User: This site poses a mixed chemical problem. Its strands offer a small greasy patch, V30, F31, P32 and A73, while charged side chains crowd around it: E29, E72 and E76 are acidic, and K20, K35 and K78 are basic. A binder has to cover the grease and still answer the charges. The target is the NADPH-dependent 7-cyano-7-deazaguanine reductase from Deinococcus, possibly one domain of it, and the binder is a nanobody. Residues are numbered sequentially along each chain shown.

Target sequence: MSEEHNNPQLVENLTMLGRKVTDGEGKLEVFPSPKSKNLKEVTLYTEEIYAHCPVTGQPDFYSCKLTYWPDEACVESKSVKLYFQGLRDAGIFCEHLSDKIARDFFEALNPHAVRVELIQRPRGGISITAVSELKR
Starting nanobody, the first parent sequence: QVQLVESGGGLVQAGGSLRLSCAASGSISSDNVMGWYRQAPGKQRELVAAIARDGGAPYADSVKGRFTISRDNAKNTVYLQMNSLKPGDTAVYYCNLRQYLGDESYDYWGQGTQVTVSS

How does the parent sit on the target, and how firm is any of this?

Expert: Everything here, structures and outcomes alike, is computed; no assay stands behind it. In the modelled complex, binder residues V33, A52 and P58 cover target P32, with P58 also touching E72. The CDR3 loop handles most of the charge: R98 pairs with E29 and E76, and E104 with K20 and K78. Y100 hydrogen-bonds to E76, while Y108 rests against L17 and G18.

User: Take G56Y first, in CDR2. In which direction does it push binding?

Expert: Downward, according to the prediction. G56 makes only slight contact with target P32, S33 and K35. The Y56 mutant has no reliably modelled position, so its contacts can't explain the drop. One possibility is that a large aromatic ring is hard to fit where there was no side chain at all. The parent sequence keeps G56.

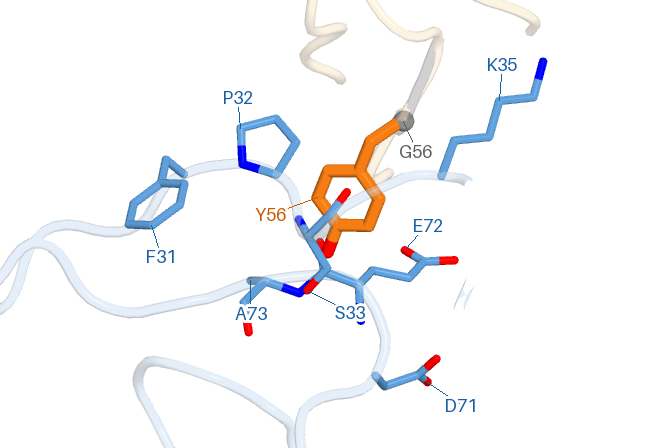
G56Y laid onto the earlier design's pose, near target residues P32, K35 and E72; the old side chain is gray, the new one orange and the target blue. These views use one predicted model apiece and draw its polar contacts as dashes; the text follows the consensus of the predictions, so the two can differ.

User: I'm worried that V33D, in CDR1, might wreck binding. Should I be?

Expert: Yes, binding is predicted to worsen. V33 lies against target P32, a greasy contact. The model can't place the D33 mutant with confidence, but a charged side chain is probably a poor substitute for a greasy one beside a proline. V33 stays in the parent.

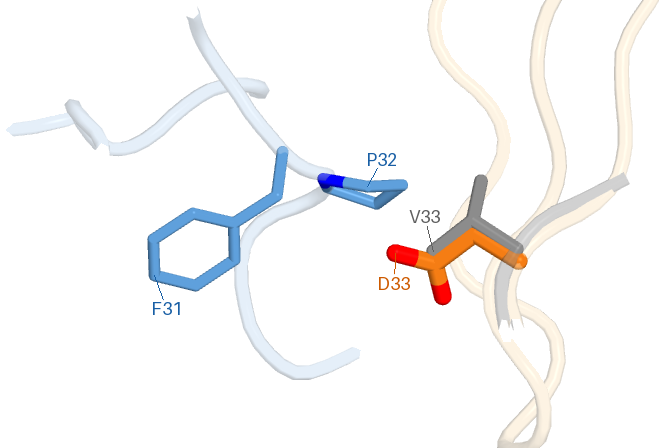
V33D laid onto the earlier design's pose, with target residues F31 and P32.

User: Now V33D+G55S+P58L, which joins that CDR1 mutation to two in CDR2. Does it undermine what the parent sequence already does well?

Expert: Yes, the triple mutant is predicted to bind worse than the parent. In the parent, V33 and P58 both touch target P32, P58 also reaches E72, and G55 comes only lightly near K35. No dependable pose exists for the mutant. V33D alone was also predicted to be harmful, so it may contribute here, but this result can't say what G55S or P58L does by itself. None of the three is kept.

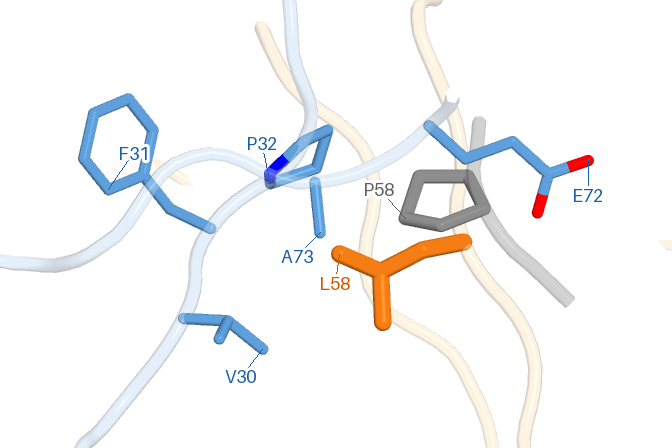
P58L, with target residues V30, F31, P32, E72 and A73.

User: Over in CDR3, there's E104Y+D107Y+Y108S. Which way does that push binding?

Expert: Downward again, by prediction. In the parent, E104 forms salt bridges with target K20 and K78, D107 pairs backbone to backbone with R19, and Y108 covers L17 and G18. The mutant's own contacts can't be read reliably. Losing E104's negative charge opposite two lysines may hurt, though the three mutations aren't separated. The parent is unchanged.

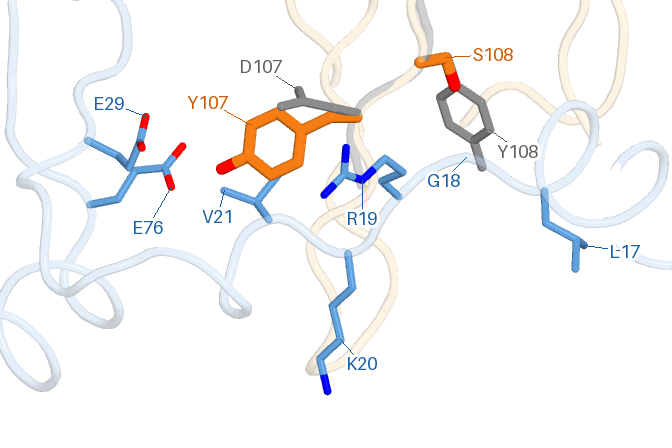
D107Y and Y108S laid onto the earlier design's pose, with target residues L17, G18, R19 and E29.

User: Y100F, also in CDR3, removes just one hydroxyl. Should I worry about it?

Expert: Yes, it is expected to weaken binding. Y100 hydrogen-bonds to target E76, and phenylalanine has no hydroxyl with which to do so. That is the likeliest reason, although the F100 mutant has no trustworthy pose to confirm it. Y100 remains.

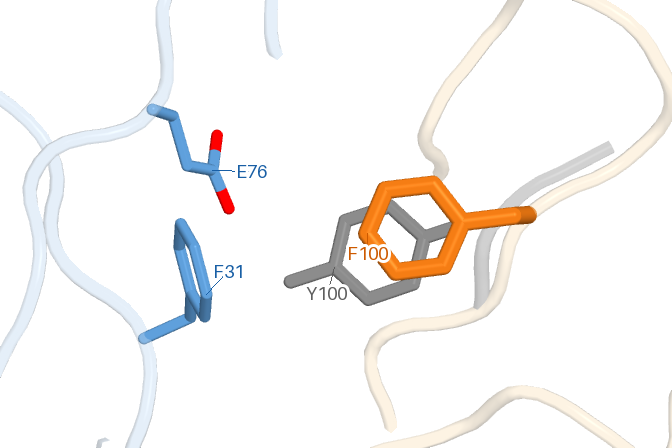
Y100F laid onto the earlier design's pose, with target residues F31 and E76.

User: Does R98L, at the start of that loop, undermine the parent's strengths?

Expert: It does, in the prediction. R98 touches target V21 and forms salt bridges with both E29 and E76. Leucine is greasy but uncharged, so it can't answer those two acids, which probably accounts for the loss. The modelled position of L98 is too uncertain to show more. The parent keeps R98.

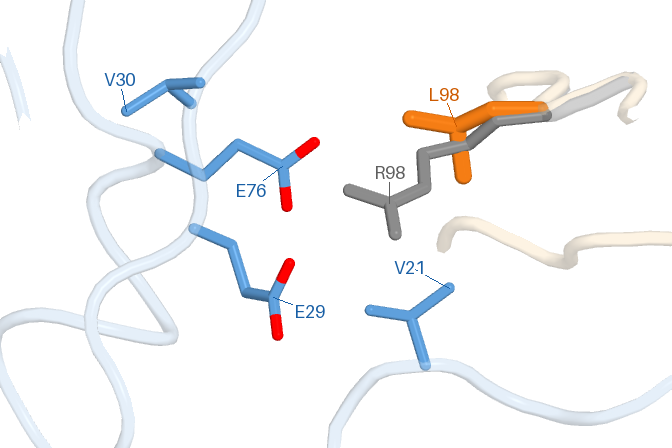
R98L laid onto the earlier design's pose, with target residues V21, E29, V30 and E76.

User: What about P58L as a single mutation in CDR2? Up or down?

Expert: Upward, and by a large predicted margin. P58 touches target P32 and E72; L58 keeps both and adds F31 and A73. A larger greasy side chain covering more of a greasy patch is a reasonable explanation. A contact between binder Q3 and target M16 disappears, evidently at little cost. P58L carries forward, so the parent sequence now has L58.

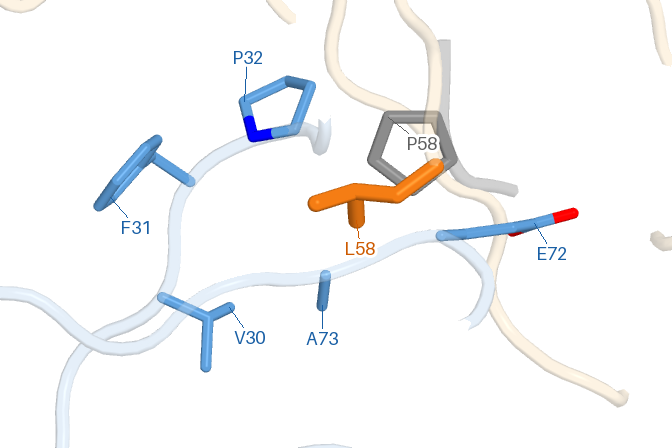
P58L, with target residues V30, F31, P32, E72 and A73.

User: L58P+Y100F+S105G puts proline back at 58 and changes two CDR3 positions. Could that wreck binding?

Expert: Yes, it is predicted to be far worse than the parent. L58 covers F31, P32, E72 and A73 on the target, Y100 bonds to E76, and S105 pairs through its backbone with V21. The mutant can't be placed confidently. Losing leucine's greasy cover and tyrosine's hydroxyl would fit the earlier single mutants, but the shares can't be divided. All three mutations are dropped.

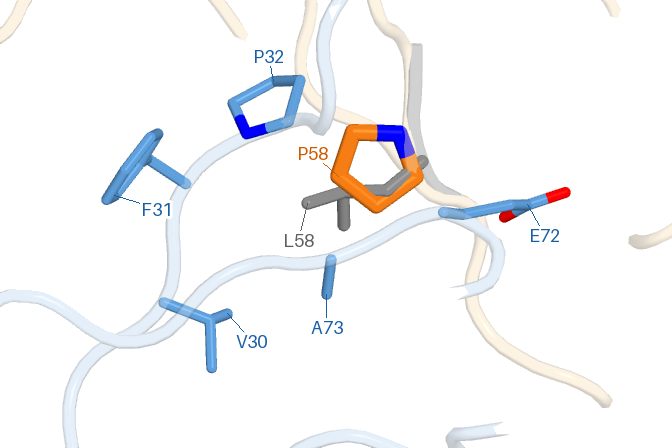
L58P laid onto the earlier design's pose, with target residues V30, F31, P32, E72 and A73.

User: Next is V33D+R53T+S105R, one mutation in each CDR. Does it undermine what the parent does well?

Expert: No, it is predicted to build on it, with a clear improvement. R105 keeps the backbone pairing with target V21 and adds salt bridges to E29 and E76, a natural match of opposite charges. D33 only grazes F31 and P32, and position 53 has no steady target contact before or after. R98 now also bonds to the backbone of V30, while E104 loses its salt bridge to K78. The trio isn't separated, so R105 can't claim the gain. The parent now carries D33, T53 and R105 as well as L58.

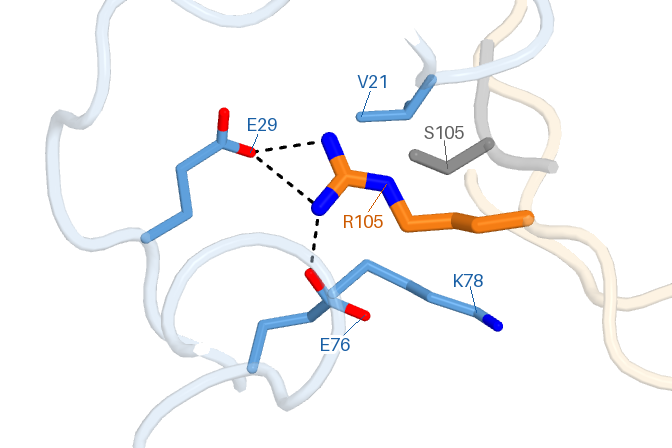
S105R, with target residues V21, E29, E76 and K78.

User: D33I+L58K+R105S changes two of those positions again, along with 58. In which direction does it go?

Expert: Sharply downward, by prediction. I33 gains fuller contact with target F31 and P32, but K58 gives up both of those residues, keeping V30, E72 and A73. S105 loses the salt bridges to E29 and E76. Swapping leucine for a charged lysine on a greasy patch is a plausible cause, though the mutations came together. The parent is unchanged.

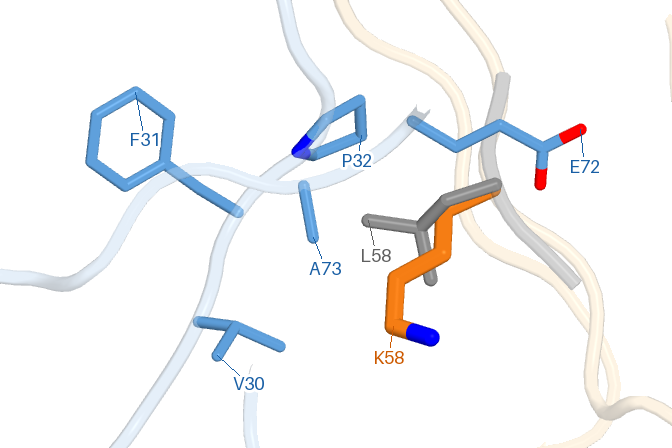
L58K, with target residues V30, F31, P32, E72 and A73.

User: R105L takes the charge away from CDR3 position 105. Is that a worry?

Expert: No, binding is predicted to stay about the same. L105 loses the salt bridges to target E29 and E76 but keeps the backbone pairing with V21 and its contacts with V21 and E76. Elsewhere, E104 regains its salt bridge to K78. Perhaps leucine's greasy contact makes up for the missing charge. With no clear gain, R105 stays.

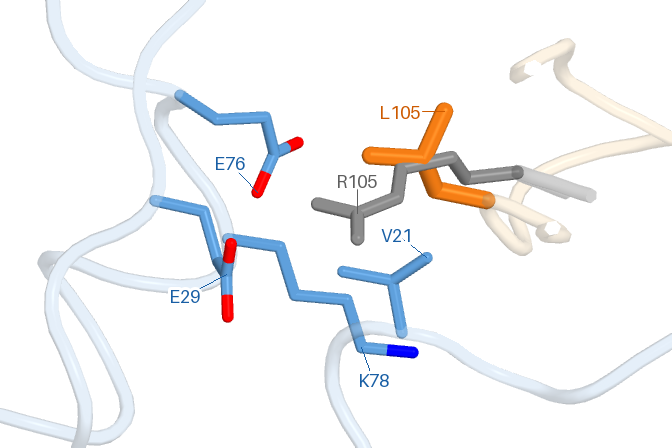
R105L, with target residues V21, E29, E76 and K78.

User: And Y59L, in CDR2: does it undermine the parent?

Expert: No, it keeps pace in the prediction. The backbone of Y59 hydrogen-bonds to target E72, whereas L59 touches that residue only lightly. Losing the bond makes little predicted difference, so this contact seems to matter less than others. The parent keeps Y59.

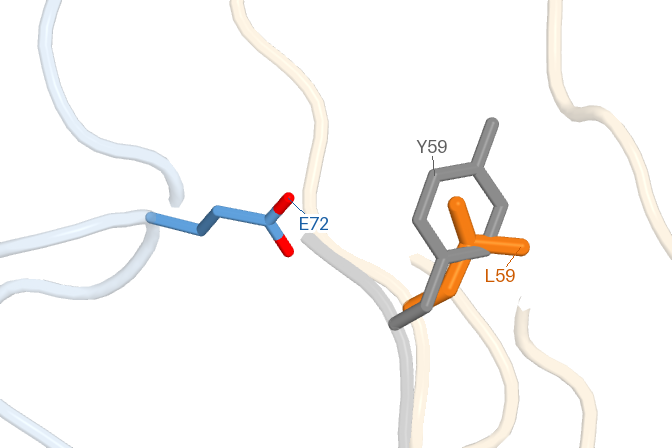
Y59L, with target residue E72.

User: G55W+E104L+Y108R spans CDR2 and CDR3. Which way does it push binding?

Expert: Far downward, the prediction says. G55 is only lightly in contact with target K35, E104 forms a salt bridge with K20, and Y108 covers L17 and G18. No pose of the mutant is reliable enough to read. Leucine can't replace glutamate's charge opposite K20, which may be part of the trouble, but no single mutation can be blamed. None is adopted.

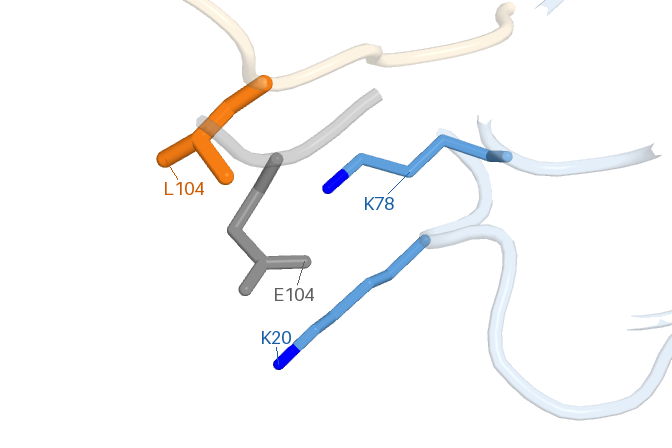
E104L laid onto the earlier design's pose, with target residues K20 and K78.

User: Y100F comes round again, now on the improved parent. Should I be worried this time?

Expert: Yes, binding is again predicted to worsen. This time the mutant can be placed: F100 comes only lightly near target E76, and the hydrogen bond is gone. D103 also loses its backbone bond to K78. The missing hydroxyl remains the simplest explanation, and it holds in both parents. Y100 stays.

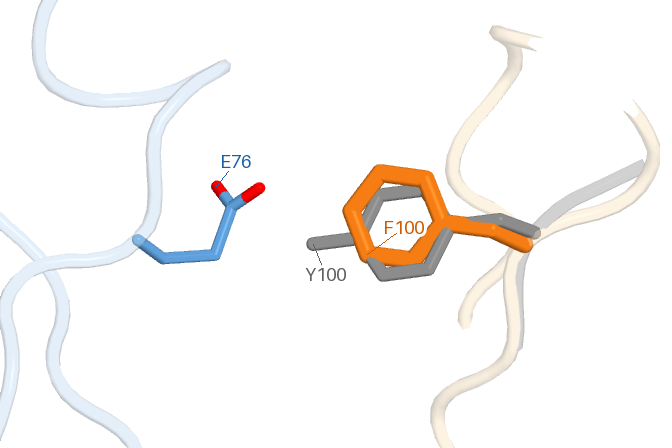
Y100F, with target residue E76.

User: Does A57V, a slightly larger greasy residue in CDR2, undermine the parent?

Expert: No, it is predicted to hold level. A57 and V57 both come only lightly near target P32 and E72. The small increase in size brings no new contact, which fits the flat result. A57 is retained.

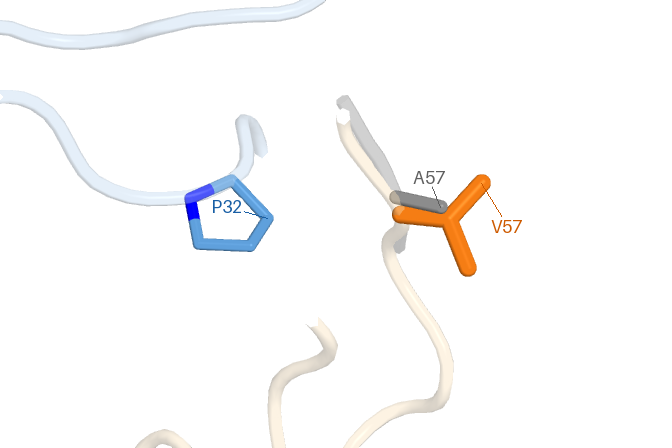
A57V, with target residue P32.

User: Then Y59N+D103S+R105D. Up or down?

Expert: Far down, in the prediction. N59 and S103 keep the backbone bonds to target E72 and K78, so those contacts don't explain the fall. D105 keeps its backbone pairing with V21 but brings a negative charge close to E76, where R105 had made a salt bridge. That repulsion is a likely contributor, though not an isolated one. Y100's bond to E76 and K64's salt bridge to E72 are lost too. The parent stands.

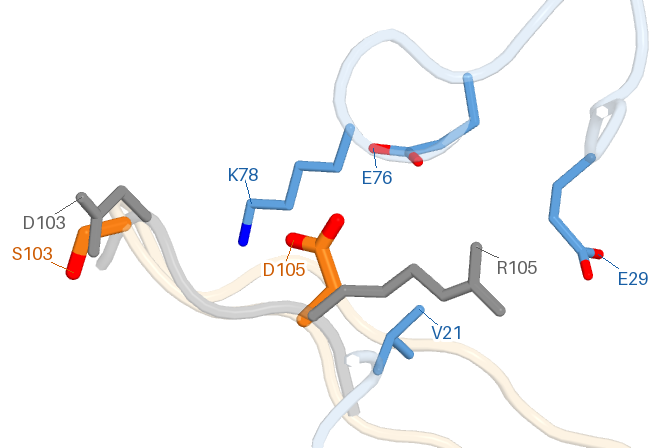
R105D and D103S, with target residues V21, E29, E76 and K78.

User: R98K+Y100H+R105N changes three CDR3 residues that face the acids. Is binding at risk?

Expert: Yes, it is predicted to become far worse. K98 only skims target E29, losing the salt bridge and the bond to V30's backbone. H100 has no steady contact, and N105 bonds to E76 but gives up its salt bridges and its pairing with V21. Weaker contact with the acids probably matters, but the three effects can't be separated. None is kept.

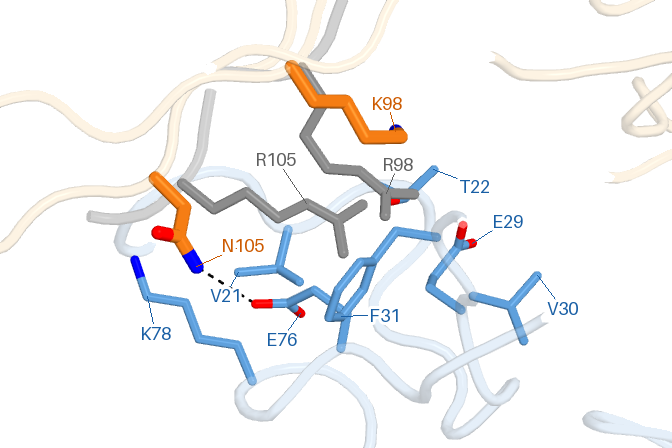
R105N and R98K, with target residues V21, E29, V30, E76 and K78.

User: Which design comes out best overall, and what does this target want from a binder?

Expert: The best is the parent carrying P58L, V33D, R53T and S105R, predicted to be far better than the start. Its modelled interface deserves only moderate confidence.

Final nanobody: QVQLVESGGGLVQAGGSLRLSCAASGSISSDNDMGWYRQAPGKQRELVAAIATDGGALYADSVKGRFTISRDNAKNTVYLQMNSLKPGDTAVYYCNLRQYLGDERYDYWGQGTQVTVSS

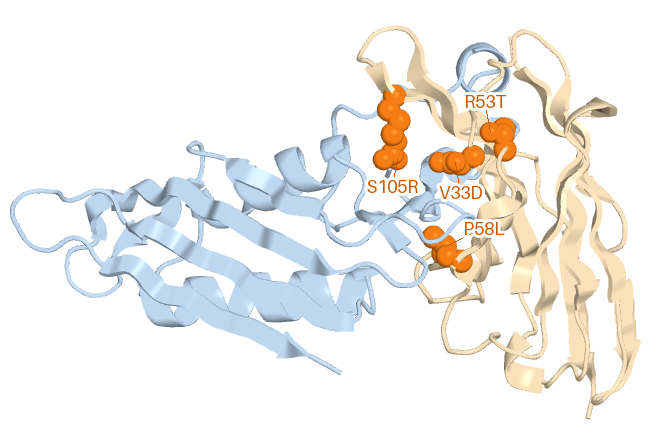
The whole final complex, target pale blue and binder pale orange, with the side chains that differ from the start as orange spheres.

The predictions favor a greasy side chain at binder position 58, over target F31, P32 and A73. Leucine there gives the one large gain seen from a single mutation; proline and lysine appear only in mutants that fall far behind it.

They also favor keeping Y100, whose hydroxyl reaches E76, since phenylalanine is worse in both parents. Position 98 wants arginine's positive charge for E29: leucine alone is worse, and lysine fares badly in company. At 105, arginine and leucine score alike, so charge isn't essential there, but a negative charge near E76 looks unwise.

E104, opposite K20, and Y108, over L17 and G18, look worth keeping, though they were only ever changed alongside other residues. Position 33 is unsettled: aspartate hurts alone in the starting design yet sits in the best one. Positions 57 and 59 tolerate the single changes tried. Bulk at 56 is best avoided, and tryptophan at 55 is suspect, though never tested alone.